User: The target is the calponin-homology domain of mouse gamma-parvin: EELQKVLMEWINTTLLPEHIVVRSLEEDMFDGLILHHLFQKLASLKLEVEEISLTSASQRHKLGVILEAVNQNLQVEEKQAKWSVETIFNKDLLATLHLLVALAKRFQ

The starting binder is a nanobody: QLQLVESGGGLVQAGGSLRLSCTASGSTGDMGWFRQGPGKEREFVAYIRAGNGNTYYADSVKGRFTISRDNAKNTLYLQMNSLKSEDTAVYYCAAQDSYDLDEAVWGKGTRVTVSS

The predicted pose of the binder on its target:
């Protein structure tokens, strides 16, 4: 609960210029939309993915592209990561927290 | 079957404003506006998330366009201000089907022409 609050404040501060507000970590992160903006901002890069995906299949694909880029930046092998496309897309709070903590440690 | 009907398109001078509407025949998930200009591929314009109402915009329209939703009327809006000739396109409403999240539903489009 305290960790979720701290992470949410960090994300909302980081994305303030984008006018994006996160109100639930796992509910808002699952399809890659927020993570797309967050990672591009943190890493100062542009990913070659569609900005909006309207189907679960396309959302899952987009999330996969983004997580591959994130894992490379964090130097984390997919096998060893405590998160995956499946866990994030299924709104697993623990996996979502592990991902966000890793990003916060890397870019805070 | 979910159906989306756009309206509000037309001819407008550069610098002008126009408001597009999209009425849904039933319950929807997330909704958005896309557009296709002459000789171009369809591109994202604006998007609104169903649960929390968060909005997202393409960089080319940020600060000029506003997406909003009236759930009581099942209607999505796009307020377009400070229009440029580059905004000339057929504008499409799209929605995620609330009963089948692997299905996206598209309207037939409404044409917006911005004259210089």
């Amino acid at each position: 609960e305290e960790l979720q609050k701290v992470l949410m404040e960090w994300i909302n501060t980081t994305l303030l210029p984008e006018h994006i507000v996160v109100r639930s970590l796992e509910e808002d992160m699952f399809d890659g939309l927020i993570l797309h903006h967050l990672f591009q901002k943190l890493a100062s890069l542009k990913l070659e993915v569609e900005e909006i995906s309207l189907t679960s299949a396309s959302q899952r694909h987009k999330l996969g592209v983004i997580l591959e880029a994130v894992n490379q930046n964090l130097q984390v092998e997919e096998k060893q990561a405590k998160w995956s496309v499946e866990t994030i897309f299924n709104k697993d709070l623990l996996a979502t927290l592990h991902l966000l903590v890793a990003l916060a440690k890397r870019f805070q | 079957q979910l159906q989306l009907v756009e309206s509000g398109g037309g001819l407008v001078q550069a610098g002008g404003s126009l408001r597009l509407s999209c009425t849904a025949s039933g319950s929807t998930g997330d909704m958005g506006w896309f557009r296709q200009g002459p000789g171009k591929e369809r591109e994202f314009v604006a998007y609104i998330r169903a649960g929390n109402g968060n909005t997202y915009y393409a960089d080319s329209v940020k600060g000029r366009f506003t997406i909003s939703r009236d759930n009581a009327k099942n209607t999505l809006y796009l307020q377009m201000n400070s229009l440029k000739s580059e905004d000339t396109a057929v504008y499409y409403c799209a929605a995620q089907d609330s009963y089948d999240l692997d299905e996206a539903v598209w309207g037939k489009g409404t044409r917006v022409t911005v004259s210089s």

Where do they meet?

Reply: All structures and binding effects here come from structure prediction, not laboratory tests. Numbering runs sequentially along each chain, with no antibody scheme.

The target offers a hydrophobic patch, including helical L33 and loop residues I20, I52 and L54, covered by binder F34, F44, Y47 and Y56. Its polar R23, D28 and D31 face binder R49 and N52. Binder L101 and D102 hydrogen-bond to the target backbone at S56 and A57.

User: The first round is L101K+E103L. Binder L101 shares a backbone hydrogen bond with target S56, while E103 grazes target L54 and T55. How does the pair alter recognition?

Reply: Predicted recognition improves, making this the current lead. K101 keeps the backbone bond, L103 only brushes target T55, and binder A104 loses contact with target L54. These contacts don't explain the gain, and neither edit can be credited alone.

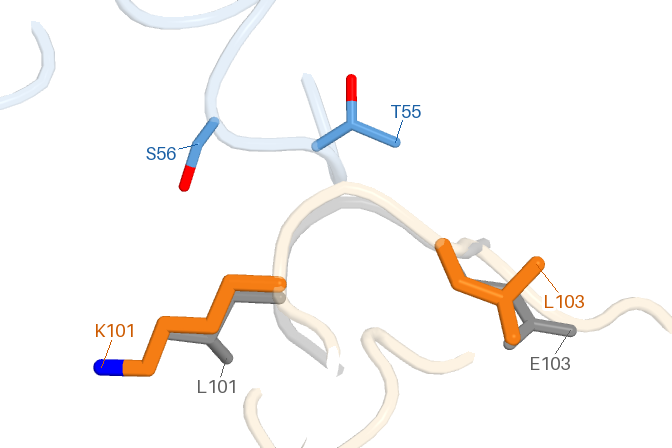
L101K+E103L beside target T55 and S56, with old side chains gray, new ones orange and target residues blue. Only one of the repeated predictions is pictured each time, with dashes for its possible hydrogen bonds; a bond that most other predictions lack is treated as absent in the text.

User: Binder R49 forms a salt bridge with target D31. Which way does binding move with R49Y?

Reply: Sharply downward in the prediction, so the current lead stays. Y49 lies against target D31 and hydrogen-bonds to it, but the salt bridge is gone, and binder Y47 leaves target L33. Losing a positive charge beside an acid may be the cost.

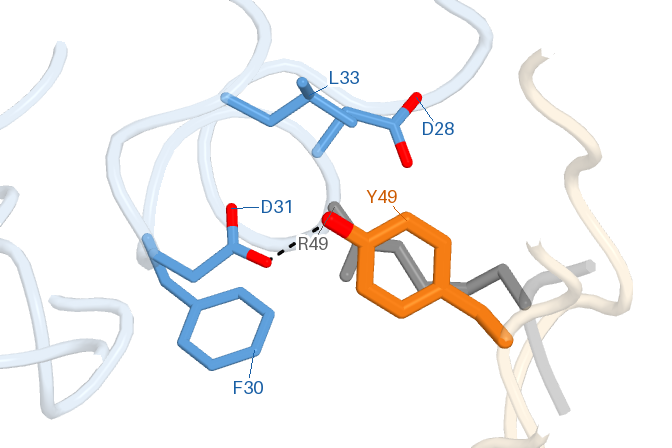
R49Y with target D28, F30, D31 and L33.

User: Would R49Y+N52S be worth keeping? In the current lead, R49 pairs with target D31 and N52 hydrogen-bonds to target D28.

Reply: Not especially; predicted binding barely changes, and the pair is set aside. Y49 contacts target F30 and D31, and S52 keeps the bond to target D28. Binder Y47 and N54 gain hydrogen bonds to target Q59 and D28, respectively. Serine apparently offsets the tyrosine's penalty, perhaps by giving the loop room to settle differently.

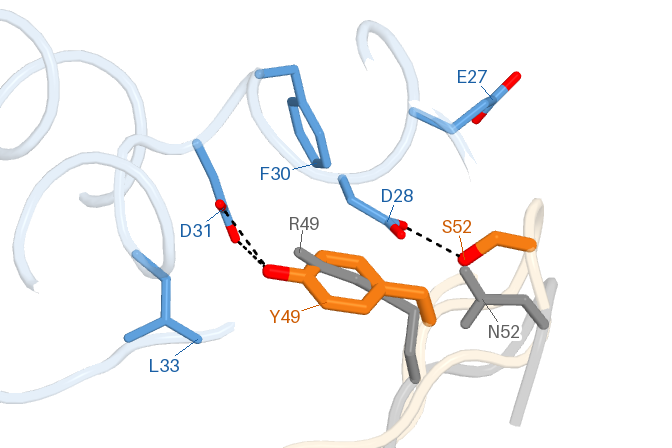
R49Y+N52S with target E27, D28, F30, D31 and L33.

User: Binder N54 hydrogen-bonds to target R23 and the V21 backbone, and K101 to the backbone of target S56. Is N54R+K101T beneficial?

Reply: No, it is predicted to be inconsequential, and the current lead stands. R54 and binder R49 both form salt bridges with target D28, and T101 adds a hydrogen bond to target S56. However, R54 also sits near the positive target R23, and repulsion may cancel those gains.

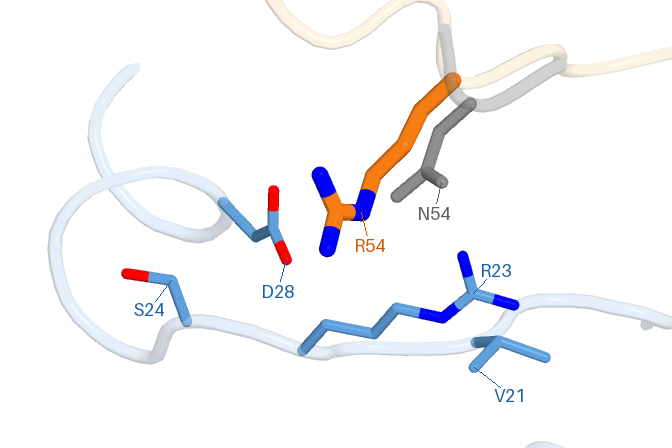
N54R with target V21, R23, S24 and D28.

User: How does N52Y+N54T affect recognition? N52 bonds to target D28, and N54 to target V21 and R23.

Reply: Modelled recognition improves, and both edits join the current lead. Y52 spreads over target R23, S24 and E27, while T54 takes over hydrogen bonding to target D28. Binder R49 gains a salt bridge to that same aspartate and a bond to its backbone. A better organised network around this acid is a plausible reason, though the round doesn't separate the two edits.

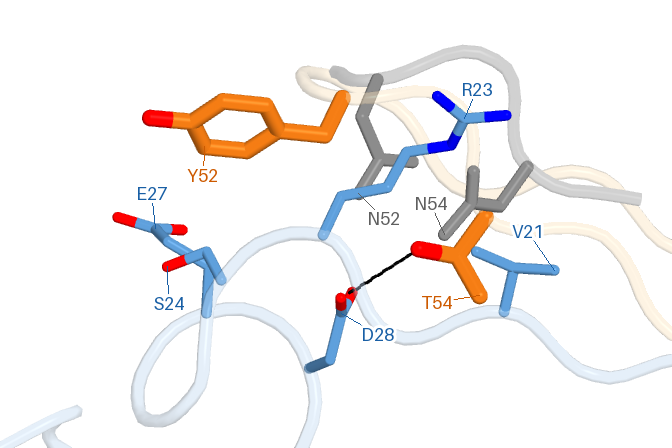
N52Y+N54T with target V21, R23, S24, E27 and D28.

User: Y52 now rests on target R23, S24 and E27, and binder A95 scarcely reaches target L54. In which direction does Y52E+A95Y take binding?

Reply: Downward: computed binding deteriorates greatly, and neither edit is kept. E52 holds only target R23, Y95 finds no stable partner, and binder Y56 loses target H37. Glutamate may be unwelcome near target E27 and D28, or the bulky Y95 may disturb the nanobody's own packing.

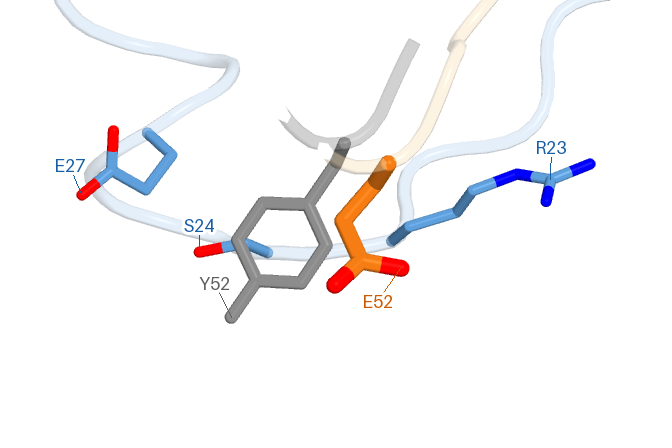
Y52E with target R23, S24 and E27.

User: T54 touches and hydrogen-bonds to target D28, while K101 has its backbone bond to target S56. Is T54R+K101D worth adopting?

Reply: No, predicted binding declines steeply. R54 makes a salt bridge with target D28 and reaches target V21 and I34, and D101 adds a hydrogen bond to target S56. Meanwhile, binder Y52 slips off target S24 and E27. The long arginine may unsettle its loop despite the added contacts, but D101 could also be responsible.

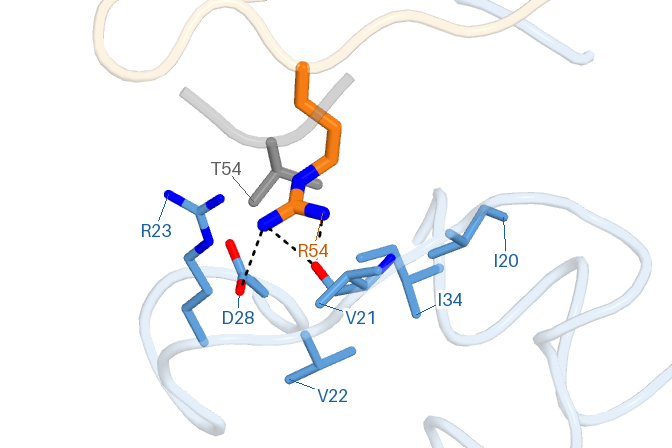
T54R with target I20, V21, V22, R23, D28 and I34.

User: Binder Y56 contacts target I20, L33, H37, E51 and I52, with hydrogen bonds to H37 and E51. Can Y56D be regarded as beneficial?

Reply: No, it is expected to be detrimental, so Y56 stays. Aspartate retains target L33 and H37 but gives up I20, E51 and I52. A short, charged side chain probably cannot replace a ring that covers hydrophobic surface while also serving polar neighbours.

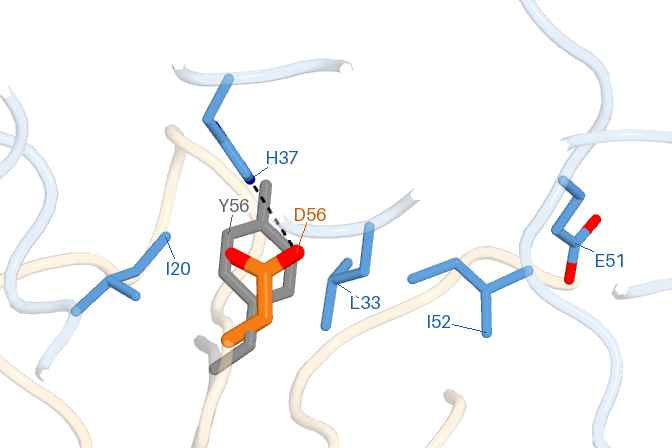
Y56D with target I20, L33, H37, E51 and I52.

User: Binder Y47 sits against target L33, I52 and L54. What does Y47F do to recognition?

Reply: Recognition improves in the model, and F47 enters the current lead. The ring keeps the same partners, and binder K62 gains a hydrogen bond to the backbone of target E18. The edit removes only a hydroxyl, so this greasy patch may prefer a ring with no polar group to strip of water.

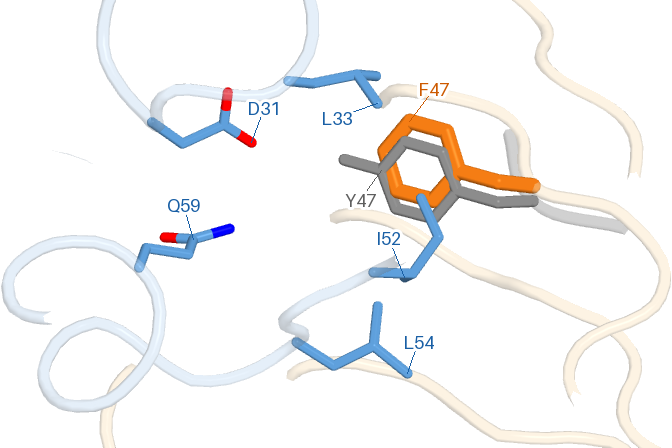
Y47F with target D31, L33, I52, L54 and Q59.

User: F47 covers target L33, I52 and L54, and binder G53 lightly touches target R23. Which way does binding go with F47M+G53D?

Reply: Far downward, by prediction, so both are dropped. M47 loses target L33, binder Y56 loses target I52, and D53 still only skims target R23. Flexible methionine may fill the patch less well than a ring, although replacing glycine could also strain the loop.

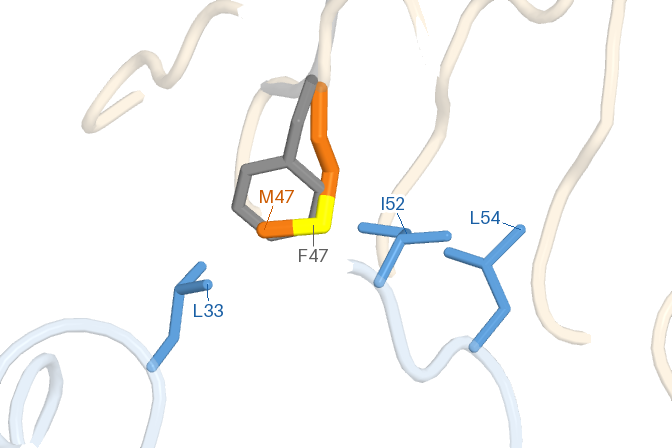
F47M with target L33, I52 and L54.

User: K101 bonds to the backbone of target S56, and L103 brushes target T55. Would K101T+L103Y merit keeping?

Reply: Not particularly; computed binding is about the same, and the current lead is retained. T101 keeps the backbone bond and adds another to target S56, while Y103 merely grazes target L54 and T55. A main-chain bond and a glancing contact probably leave latitude in the side chains.

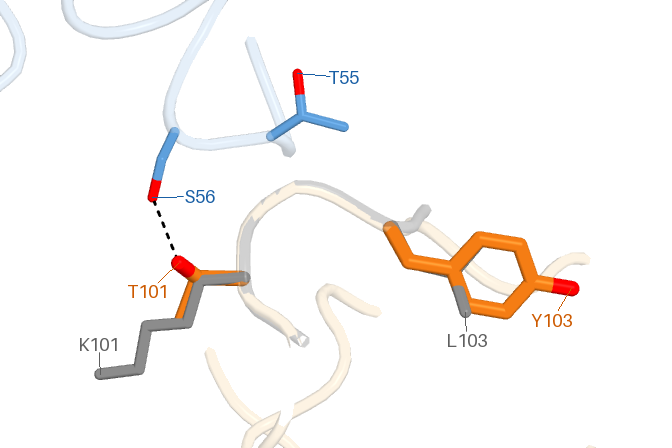
K101T+L103Y with target T55 and S56.

User: R49 now has salt bridges with target D28 and D31, plus a bond to the D28 backbone. Is R49Y beneficial in this setting?

Reply: No, it is predicted to be detrimental, and R49 remains. Y49 touches target F30, D31 and I34 and hydrogen-bonds to D31, but both salt bridges vanish. Binder F34 also loses target L54, and binder F44 loses target E51. The ring's added contact apparently does not repay these losses.

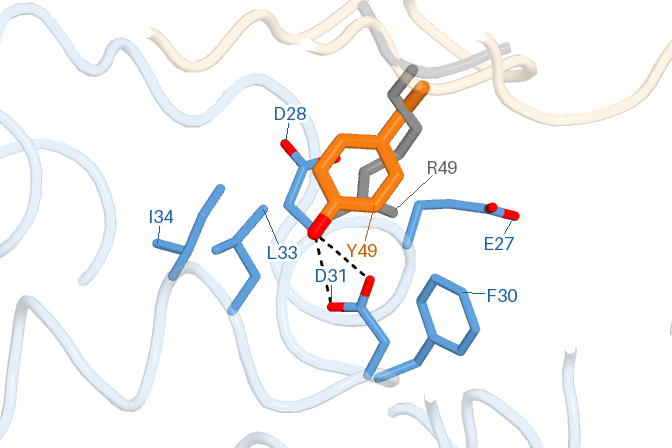
R49Y with target E27, D28, F30, D31, L33 and I34.

User: Y52 lies across target R23, S24 and E27. How does Y52S change recognition?

Reply: Predicted recognition is essentially unchanged, and the current lead keeps Y52. Serine trades the ring's contacts for a hydrogen bond to target D28, and binder R49 gains one to the backbone of target E27. The ring thus seems dispensable, which hints, without proving it, that N54T mattered in the earlier paired gain.

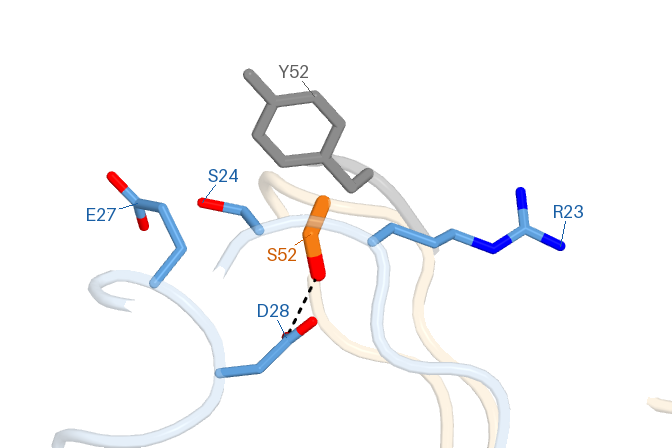
Y52S with target R23, S24, E27 and D28.

User: T54 nestles against target D28 and hydrogen-bonds to it. What is the direction of any change with T54K?

Reply: Downward: modelled binding deteriorates severely, so T54 stays. Lysine still touches target D28 but bonds to the target V21 backbone instead, forming no salt bridge. Binder R49 loses its bond to the target D28 backbone, and binder F47 loses target L33. Compact threonine seems to support its neighbours in a way that long, positive side chains do not.

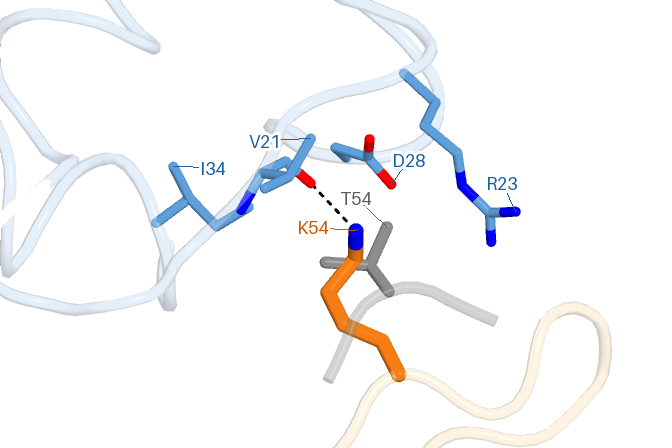
T54K with target V21, R23, D28 and I34.

User: R49 pairs with target D28 and D31, and Y52 covers target R23, S24 and E27. Should R49K+Y52E be kept for binding?

Reply: No, expected binding falls a long way. K49 keeps the salt bridge to target D31 and touches target L33, but loses target D28. E52 contacts only target R23. Lysine probably cannot span both acids as arginine's broad tip does, and glutamate adds negative charge near them. Either could account for the drop.

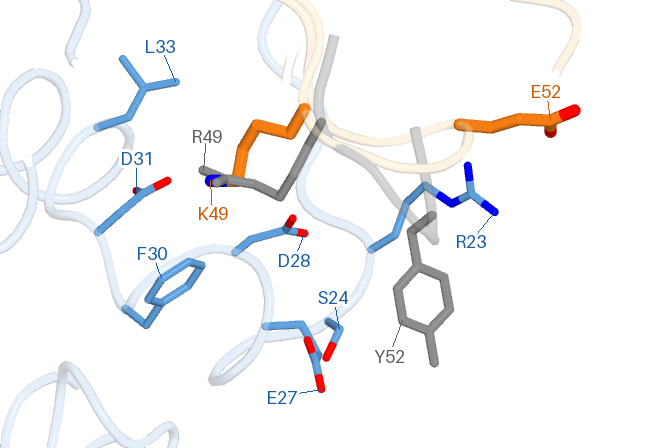
R49K+Y52E with target R23, S24, E27, D28, F30, D31 and L33.

User: Binder A94 makes only faint contact with target L54. Does A94M benefit engagement?

Reply: No, the prediction is strongly detrimental, and A94 is retained. Methionine does press against target L54, but binder F47 loses that contact, and binder D59 comes near the similarly charged target E51. The larger side chain may crowd an already filled patch and shift the fit.

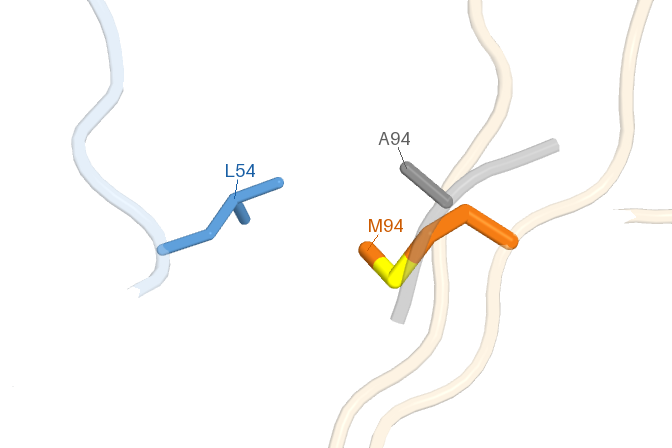
A94M with target L54.

User: F47 touches target L33, I52 and L54, while Y56 spans target I20, L33, H37, E51 and I52. How does F47I+Y56H alter recognition?

Reply: Predicted recognition worsens greatly, and the current lead stands. I47 keeps only target I52. H56 preserves the hydrogen bonds to target H37 and E51 but no longer reaches target I52. Thinner coverage of the hydrophobic patch is the likely cause, with each edit's share unknown.

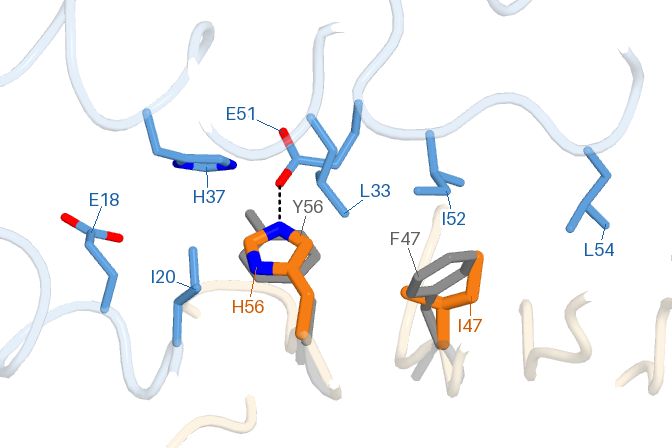
F47I+Y56H with target E18, I20, L33, H37, E51, I52 and L54.

User: Which design comes out best overall?

Reply: The one carrying Y47F+N52Y+N54T+L101K+E103L: QLQLVESGGGLVQAGGSLRLSCTASGSTGDMGWFRQGPGKEREFVAFIRAGYGTTYYADSVKGRFTISRDNAKNTLYLQMNSLKSEDTAVYYCAAQDSYDKDLAVWGKGTRVTVSS

It is predicted to bind far better than the starting nanobody, and its interface is modelled with confidence.

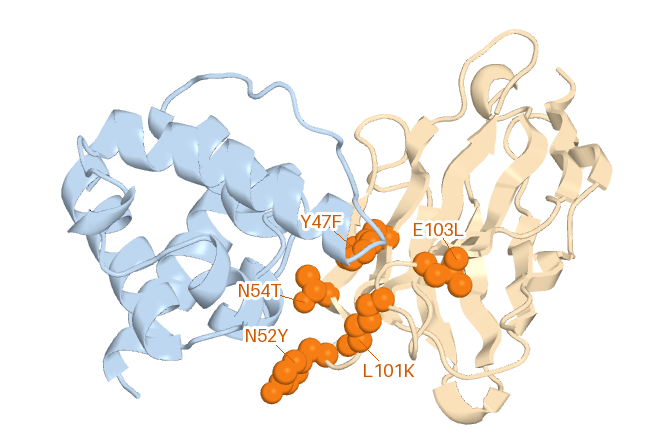
The whole final complex, with the target pale blue, the binder pale orange and side chains that differ from the start as orange spheres.

User: What does this target want from a binder?

Reply: The predictions favor aromatic cover over target L33, I52 and L54: phenylalanine at binder position 47 and tyrosine at 56, supported by binder F34 and F44. At target D28 and D31, they favor binder R49 bridging both acids, with a compact T54 hydrogen-bonding to the first.

Binder position 52 accepts tyrosine or serine. Position 101 holds target S56 through its backbone, and K101 with L103 fares about as well as T101 with Y103.

The predictions argue against lengthening binder T54 to a positive residue, adding bulk at 94 or shrinking Y56. Replacing R49 is unfavorable too, except for R49Y alongside N52S. Nonaromatic residues at 47 and glutamate at 52 look risky, though they appear only in paired edits. Above all, the predictions favor preserving the aromatic cover and the network around the two acids, even when an edit offers new contacts elsewhere.